# Editing an antibody against an AsnC/Lrp ligand-binding domain

The target is the transcription regulator AsnC/Lrp ligand binding domain-containing protein from Sulfolobales.

Target sequence: MPVKAYILVVTAVGKETDVANSIKRINGVKEANPVYGEYDVVAEIVTDSLDELNKVISQIRKDPSILRTVTLIVM

Starting antibody Fv, numbered sequentially along each chain: VH: EVQLLESGGGLVQPGGSLRLSCAASGFTLSSYFMMWVRQAPGKGLEWVSSINRYDGSTFYADTVKGRFTISRDNSKNTLYLQMNSLRAEDTAVYYCARVDSGGLYALDYWGQGTLVTVSS VL: QSALTQPASVSGSPGQSITISCTGTSSDVENLDFASWYQQHPGKAPKLMIYDVSKRPSGVSNRFSGSKSGNTASLTISGLQAEDEADYYCSSNDSGANPVFGTGTKVTVL

A model of the two together, with the target as the first chain:
Amino acid sequence: MPVKAYILVVTAVGKETDVANSIKRINGVKEANPVYGEYDVVAEIVTDSLDELNKVISQIRKDPSILRTVTLIVM
Amino acid sequence: EVQLLESGGGLVQPGGSLRLSCAASGFTLSSYFMMWVRQAPGKGLEWVSSINRYDGSTFYADTVKGRFTISRDNSKNTLYLQMNSLRAEDTAVYYCARVDSGGLYALDYWGQGTLVTVSS
Amino acid sequence: QSALTQPASVSGSPGQSITISCTGTSSDVENLDFASWYQQHPGKAPKLMIYDVSKRPSGVSNRFSGSKSGNTASLTISGLQAEDEADYYCSSNDSGANPVFGTGTKVTVL
């Protein structure tokens, strides 16, 4: 069964577009967009398992321009 | 049976262009993250380009950015690499590869490769 | 140069175990959490041997095992056989999610 999640990202100032593009490079990322508001990037992730979702999140968190993330797993 | 078959390599002068094709069978190409990887004679593997399975976003190594374009034709189940402004350092065997749906960048199936030689 | 460094060559006698290292050499390539390993015989395409550090695809011998410690991933070949003589490449991602291949290791069976 596919697993769907949204990830909300806070980036370093001025890094929103670069971070969104880096997230799009990851297998399992359906889209990633810089946004206005309290978060800087929102991404949609679709994977085959929760284990694969955790790998995508781990890859995202390697970017030093990312200050904080919140993951919202779809029920 | 999953298969990938590259074609379109050959000898070209510097500044020339080539278009590589990768015909996929045994799976739907647009359902997978796909890559081009190259290997210069006697050298290691180098990632060239990728295309996202969901939105078709494309990504390139800095060494080819602005000169190479990855694309796909879903009706022909075929991946392409358009190579423009070719240089001697682009000489390599070019592989088409599929990213496994279960692995982040695990390339589970590779084509046989097609040789591109850039020489005066 | 590549941000993933491997020894240029490793050799062993039939029946021995050998280990190939793959080390991240920059801050962009650390914690090789998704390391993959590829075997390439001369004139052939690479073949996936290990993914996600330690997982084997169907059809790959259990003589091949993978592990990591810090910024170093390792491929171990136990019960070394003549057909294991090949080039081996590790792969991972940098912090921008760009694929990176290691420098390659030639394995010789003595």
């Amino acid at each position: 069964m596919p697993v769907k999640a949204y990830i909300l990202v806070v980036t370093a100032v001025g890094k929103e577009t670069d971070v969104a593009n880096s997230i799009k490079r990851i297998n399992g990322v359906k889209e990633a967009n810089p946004v206005y508001g309290e978060y800087d990037v929102v991404a949609e992730i679709v994977t085959d398992s929760l284990d694969e979702l955790n790998k995508v999140i781990s890859q995202i968190r390697k970017d030093p321009s990312i200050l904080r993330t919140v993951t919202l797993i779809v029920m | 049976e999953v298969q990938l078959l590259e074609s379109g390599g050959g000898l070209v002068q510097p500044g020339g262009s080539l278009r590589l094709s990768c015909a996929a069978s045994g799976f739907t190409l647009s359902s997978y993250f796909m890559m081009w990887v190259r290997q210069a004679p006697g050298k290691g593997l180098e990632w060239v380009s990728s295309i996202n399975r969901y939105d078709g976003s494309t990504f390139y190594a800095d060494t080819v950015k602005g000169r190479f374009t990855i694309s796909r034709d879903n009706s022909k189940n075929t991946l392409y690499l358009q190579m423009n402004s070719l240089r001697a350092e682009d000489t390599a065997v070019y592989y088409c590869a599929r990213v496994d749906s279960g692995g982040l960048y695990a390339l589970d199936y590779w084509g046989q490769g097609t040789l591109v030689t850039v020489s005066s | 140069q590549s941000a993933l460094t491997q020894p240029a060559s490793v050799s062993g006698s039939p029946g021995q175990s050998i280990t190939i290292s793959c080390t991240g050499t920059s801050s962009d390539v650390e914690n090789l959490d998704f390391a993959s390993w590829y075997q390439q015989h001369p004139g052939k395409a690479p073949k996936l041997m290990i993914y996600d550090v330690s997982k084997r695809p169907s059809g790959v011998s259990n003589r091949f095992s993978g592990s990591k410690s810090g910024n170093t991933a390792s491929l171990t070949i136990s019960g070394l056989q003549a057909e294991d003589e090949a080039d081996y490449y590790c792969s991972s991602n940098d912090s921008g999610a760009n694929p990176v291949f290691g420098t390659g290791t030639k394995v010789t069976v003595l």

Every structure and outcome here is a computer prediction, and none has been measured.

## VH F33Y/Y105F

What verdict would you give VH F33Y/Y105F? Favourable: predicted binding goes up. In CDR-H1, Tyr33 keeps phenylalanine's packing against target Arg25 and Asn27 and adds a hydrogen bond to the Arg25 backbone. In CDR-H3, Phe105 gives up tyrosine's bond to that backbone and rests against target Ile26 and Gln59. VL Asn98 also meets Arg25. Neither edit can claim sole credit, and both enter the parent sequence, our best design so far.

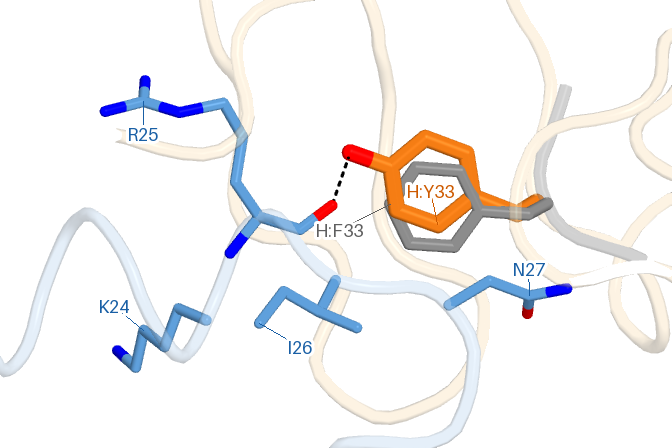
VH F33Y beside target Lys24 to Asn27, with the old side chain gray, the new one orange and the target blue. Dashes in these pictures mark polar contacts in a single prediction; some don't hold up in repeat predictions, and the text doesn't count them.

## VL D33N/F34A

Would VL D33N/F34A bind less well than the parent sequence? Yes, less well by prediction, so it is dropped. CDR-L1 position 33 only grazes the target either way. Phe34, however, lies against target Lys55, Ser58 and Lys62, and alanine holds none of them. Losing a ring that can cover lysine's hydrocarbon stem is the likelier cost.

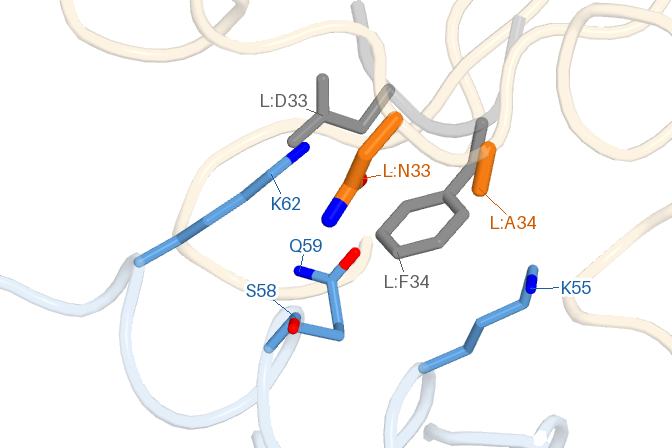
VL D33N/F34A with target Lys55, Ser58, Gln59 and Lys62.

## VH Y33S

Is VH Y33S enhancing, neutral or detrimental for predicted affinity? Detrimental, and Tyr33 stays. Serine hydrogen-bonds to target Asn27 but loses the ring's packing and the bond to the Arg25 backbone. A hydroxyl alone apparently cannot replace tyrosine's reach and surface.

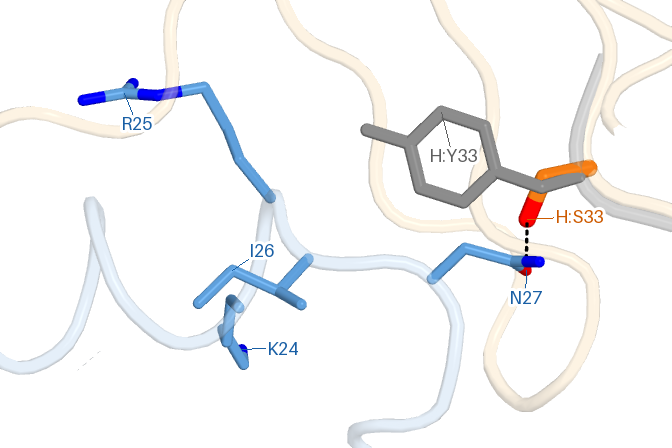
VH Y33S with target Lys24 to Asn27.

## VH S101K/L104I

What is VH S101K/L104I likely to do to binding? Likely nothing, so the parent sequence stands. In CDR-H3, Lys101 merely brushes target Asn27 and Asp48, much as serine does, and forms no salt bridge. Ile104 preserves leucine's packing on target Lys55 and Val56.

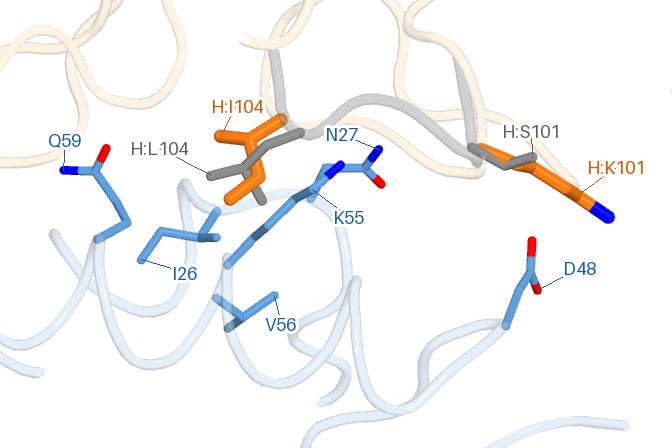
VH S101K/L104I with target Ile26, Asn27, Asp48, Lys55, Val56 and Gln59.

## VL D94E/G96Y

How would you judge VL D94E/G96Y? Unfavourable: predicted binding goes down, and the candidate is set aside. In CDR-L3, Glu94 loses aspartate's backbone bond to target Gln59. Tyr96 trades glycine's backbone bond to target Arg25 for packing on Ser22, Ile26, Gln59 and Asp63, hydrogen-bonding to the last two.

New bonds also form elsewhere, but VL Phe34, Asp52 and Ala97 lose packing on target Ser58, Lys55 and Gln59, respectively. The rearrangement may cost more than the ring earns.

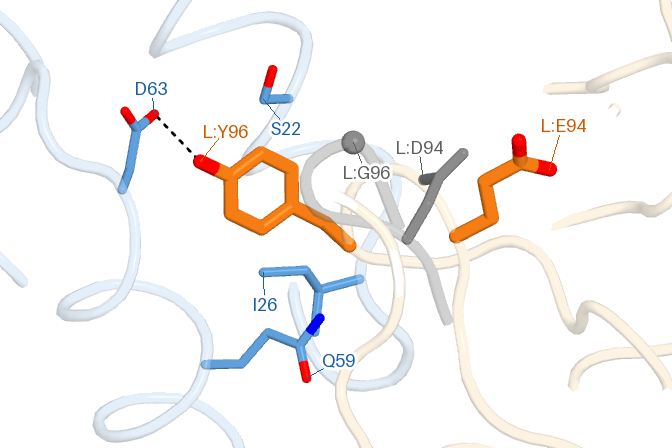
VL D94E/G96Y with target Ser22, Ile26, Gln59 and Asp63, the old binder overlaid on the new pose.

## VL A97G

Would VL A97G weaken binding? Yes, it is predicted to, and Ala97 remains. This CDR-L3 methyl group sits against target Ile26 and Gln59, whereas glycine scarcely reaches the surface. The salt bridge from VL Lys55 to target Asp51 also disappears. Lost packing and a looser loop are both plausible causes.

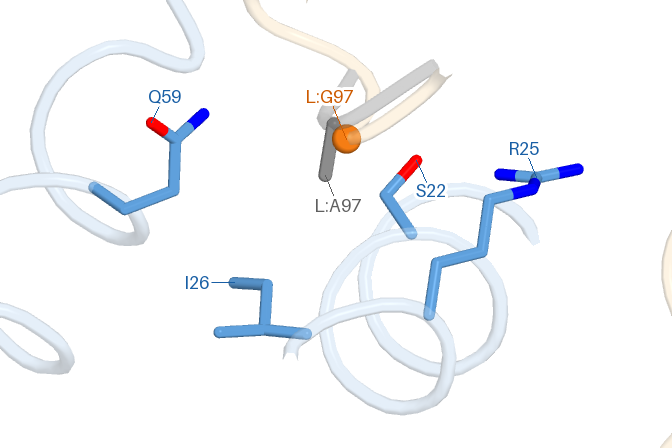
VL A97G with target Ser22, Arg25, Ile26 and Gln59.

## VL F34L/D94N

How would you classify the effect of VL F34L/D94N on predicted affinity? Strongly detrimental, so neither edit is kept. Leu34 retains target Lys55 but loses Ser58 and Lys62, while Asn94 preserves the backbone bond to Gln59. CDR-L1 gains hydrogen bonds, and VL Asn98 leaves target Arg25. Suspicion falls again on the missing ring, although the lost charge at 94 may contribute.

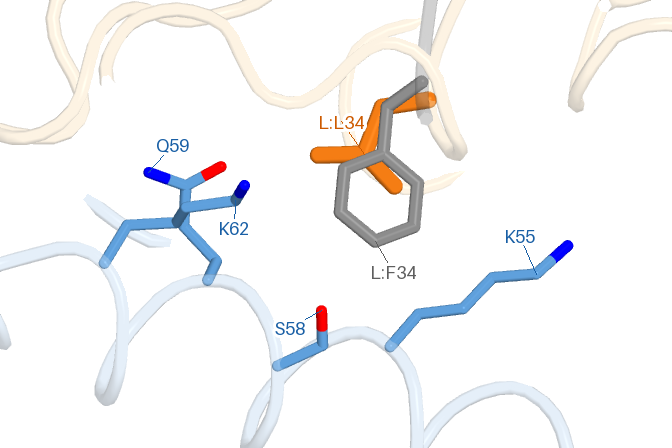
VL F34L with target Lys55, Ser58, Gln59 and Lys62.

## VH L104I

What is VH L104I likely to do alone? Likely nothing to binding, and Leu104 stays. Isoleucine still meets target Lys55, though here it loses Val56. The site seems to accept either branched hydrophobic shape.

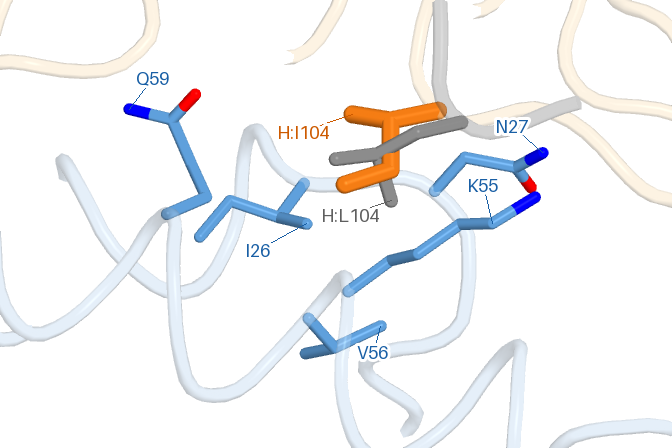
VH L104I with target Ile26, Asn27, Lys55, Val56 and Gln59.

## VH Y54F

What is your verdict on VH Y54F? Favourable: predicted binding rises, and Phe54 joins the parent sequence. This CDR-H2 ring still covers target Gly28, Val29, Lys30 and Val46. Tyrosine's hydrogen bond to the Val46 backbone goes, but neighbouring VH Arg53 now supplies one. Removing the hydroxyl may let arginine satisfy that backbone while the ring keeps its place.

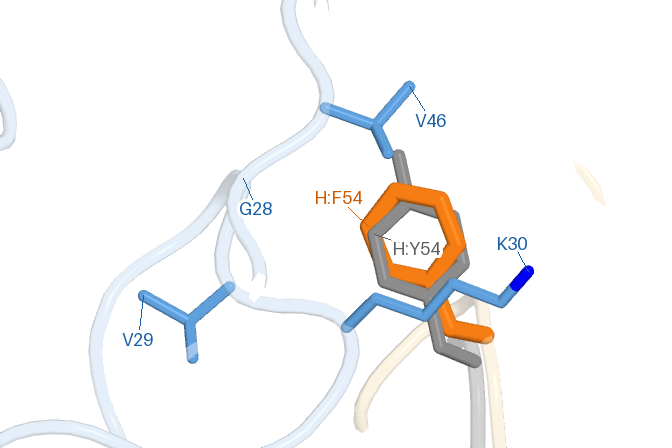
VH Y54F with target Gly28, Val29, Lys30 and Val46.

## VH N52D with VL N93H

Would VH N52D with VL N93H bind less well than the parent sequence? Yes, far less well by prediction, and it is discarded. In the parent sequence, Asn52 in CDR-H2 hydrogen-bonds to the target's Val29 backbone, and Asn93 in CDR-L3 to target Gln59. The candidate has no reliable placement on the target, so its contacts cannot tell us which edit is responsible.

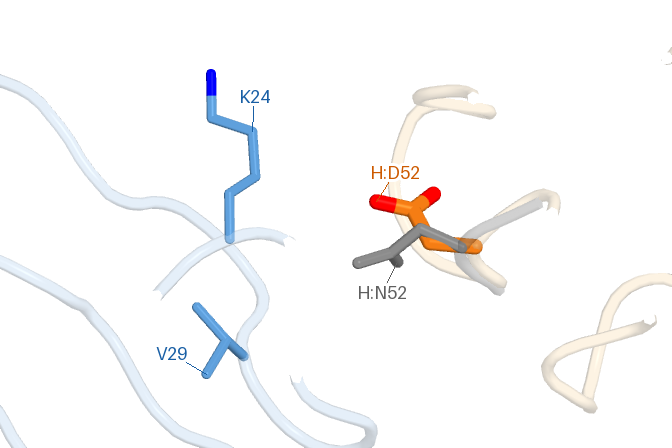
VH N52D with target Lys24 and Val29, the variant overlaid on the earlier pose.

## VL E30R/G96K

Enhancing, neutral or detrimental: where does VL E30R/G96K fall? Neutral for predicted affinity, so it is not adopted. Glu30 in CDR-L1 hardly meets target Lys62, whereas Arg30 hydrogen-bonds to it. Lys96 keeps glycine's backbone bond to target Arg25, adding a salt bridge to Asp63 and a hydrogen bond to Ser65. These gains may only repay the cost of shedding water and restraining flexible side chains.

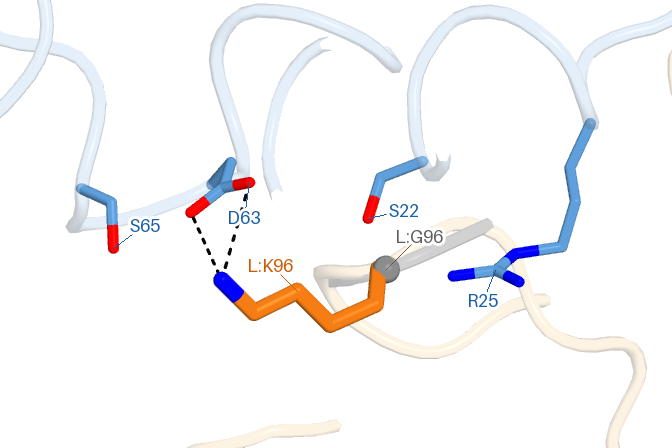
VL G96K with target Ser22, Arg25, Asp63 and Ser65.

## VH F59L

What is VH F59L likely to do to binding? Likely diminish it greatly, so Phe59 stays. In CDR-H2, the ring spans target Lys24 and Arg25, but leucine reaches only Arg25. VL Asn98 also loses its bond and packing with that arginine. A flat aromatic face probably suits these long, positively charged side chains and may hold Arg25 in position.

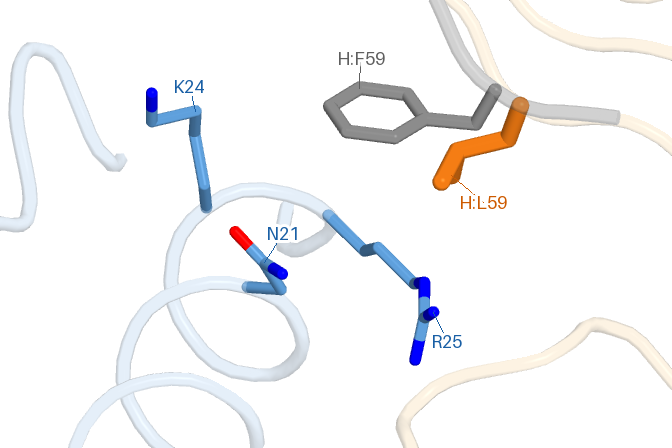
VH F59L with target Asn21, Lys24 and Arg25.

## VH F59I with VL N31H

How would you rate VH F59I with VL N31H? Unfavourable: predicted binding falls, and the parent sequence stands. Like leucine, Ile59 keeps target Arg25 and loses Lys24. His31 in CDR-L1 exchanges asparagine's backbone bond to target Lys62 for packing. Either edit could matter, but the result again suggests that hydrophobicity alone is insufficient at 59.

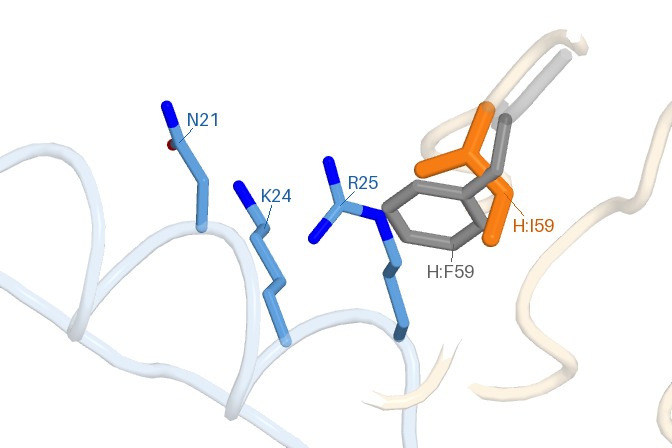
VH F59I with target Asn21, Lys24 and Arg25.

## VH Y33K/F54K

Would VH Y33K/F54K bind less well? Yes, much less well in the prediction, and both rings stay. Lys33 keeps the bond to the target's Arg25 backbone but loses the packing, and Lys54 lets go of the Gly28 to Lys30 stretch and Val46. Bonds from VH Asn52 and Gly102 vanish too. Positive charges probably make poor substitutes for rings beside target Arg25 and Lys30.

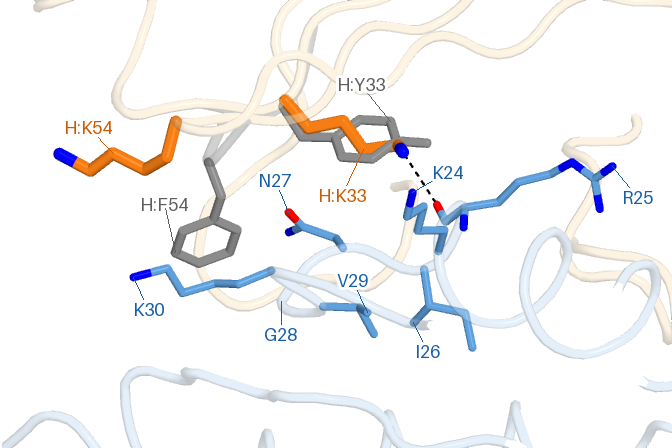
VH Y33K/F54K with target Lys24 to Lys30.

## VH S57G/F105G

How would you class VH S57G/F105G for predicted affinity? Neutral, so the parent sequence is unchanged. Ser57 in CDR-H2 only skims target Lys24, and Phe105 now only skims Arg25, Ile26 and Asn27. Neither glycine holds a contact, but there seems to be little to lose, even from a large ring.

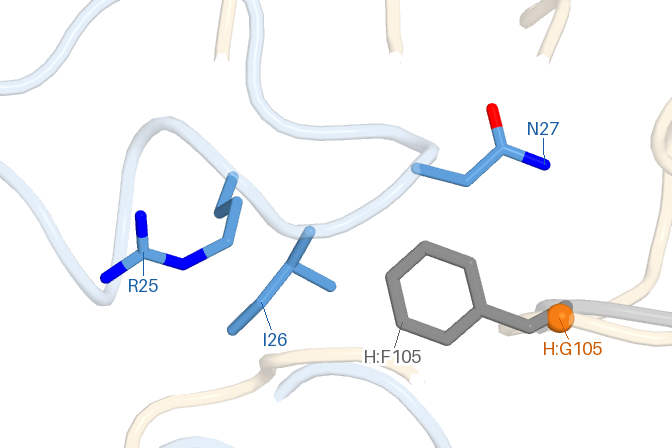
VH F105G with target Arg25, Ile26 and Asn27.

## VH N52D/D100P

What is VH N52D/D100P likely to do to binding? Likely enhance it, and both edits are kept. Asp52 loses asparagine's bond to the target's Val29 backbone, Pro100 in CDR-H3 grazes target Asn27 just as aspartate does, and VH Phe105 settles against target Gln59.

These contacts do not readily explain the gain. Proline may steady the loop, or Asp52 may suit the nearby positive charge. Since Asp52 is tolerated here, its earlier setback may stem from VL N93H or from that pairing.

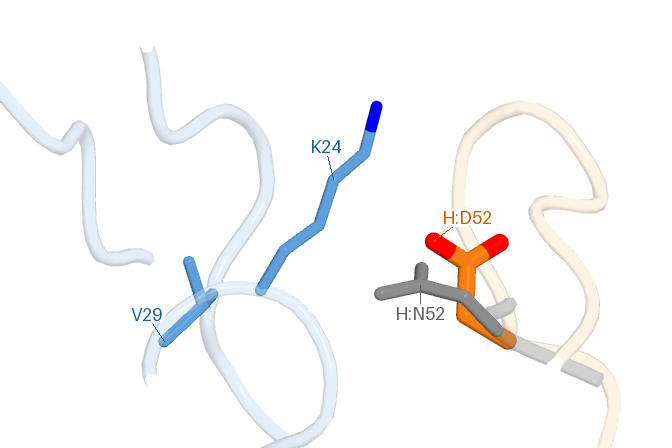
VH N52D with target Lys24 and Val29.

## What the target wants

The best design carries VH F33Y/N52D/Y54F/D100P/Y105F with VL unchanged. It is predicted to bind far better than the start, through a confidently modelled interface.

Final sequence: VH: EVQLLESGGGLVQPGGSLRLSCAASGFTLSSYYMMWVRQAPGKGLEWVSSIDRFDGSTFYADTVKGRFTISRDNSKNTLYLQMNSLRAEDTAVYYCARVPSGGLFALDYWGQGTLVTVSS VL: QSALTQPASVSGSPGQSITISCTGTSSDVENLDFASWYQQHPGKAPKLMIYDVSKRPSGVSNRFSGSKSGNTASLTISGLQAEDEADYYCSSNDSGANPVFGTGTKVTVL

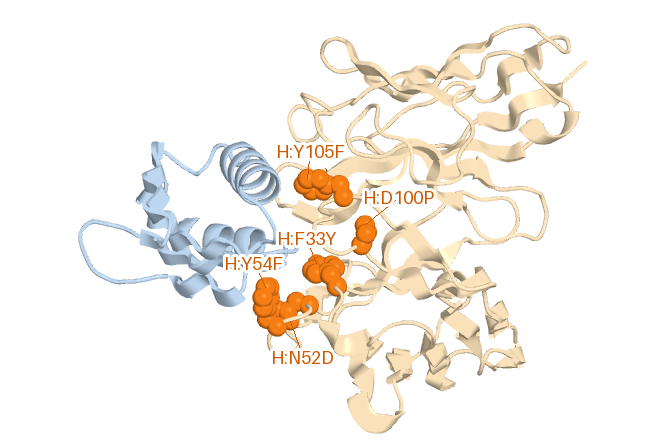
The final complex, with the target pale blue, the binder pale orange and the changed side chains as orange spheres.

The predictions favour well-seated aromatic rings. VH Tyr33 packs on target Asn27 and bonds to the Arg25 backbone, VH Phe59 covers Lys24 and Arg25, and VH Phe54 covers Gly28 to Lys30 and Val46, leaving the Val46 backbone to VH Arg53. VL Phe34 lies against target Lys55 and Ser58.

Between them, the predictions favour keeping the methyl of VL Ala97 against target Ile26 and Gln59, and either leucine or isoleucine at VH 104 against target Lys55. VH Asp52 and Pro100 are favoured as a pair, while VH 57, 101 and 105 appear more forgiving.

They weigh against replacing those four rings with small, aliphatic or positively charged side chains, and against the VL D94E/G96Y pair that rearranges the light chain's contacts. Extra polar contacts near target Lys62 and Asp63 bring no predicted benefit in these candidates.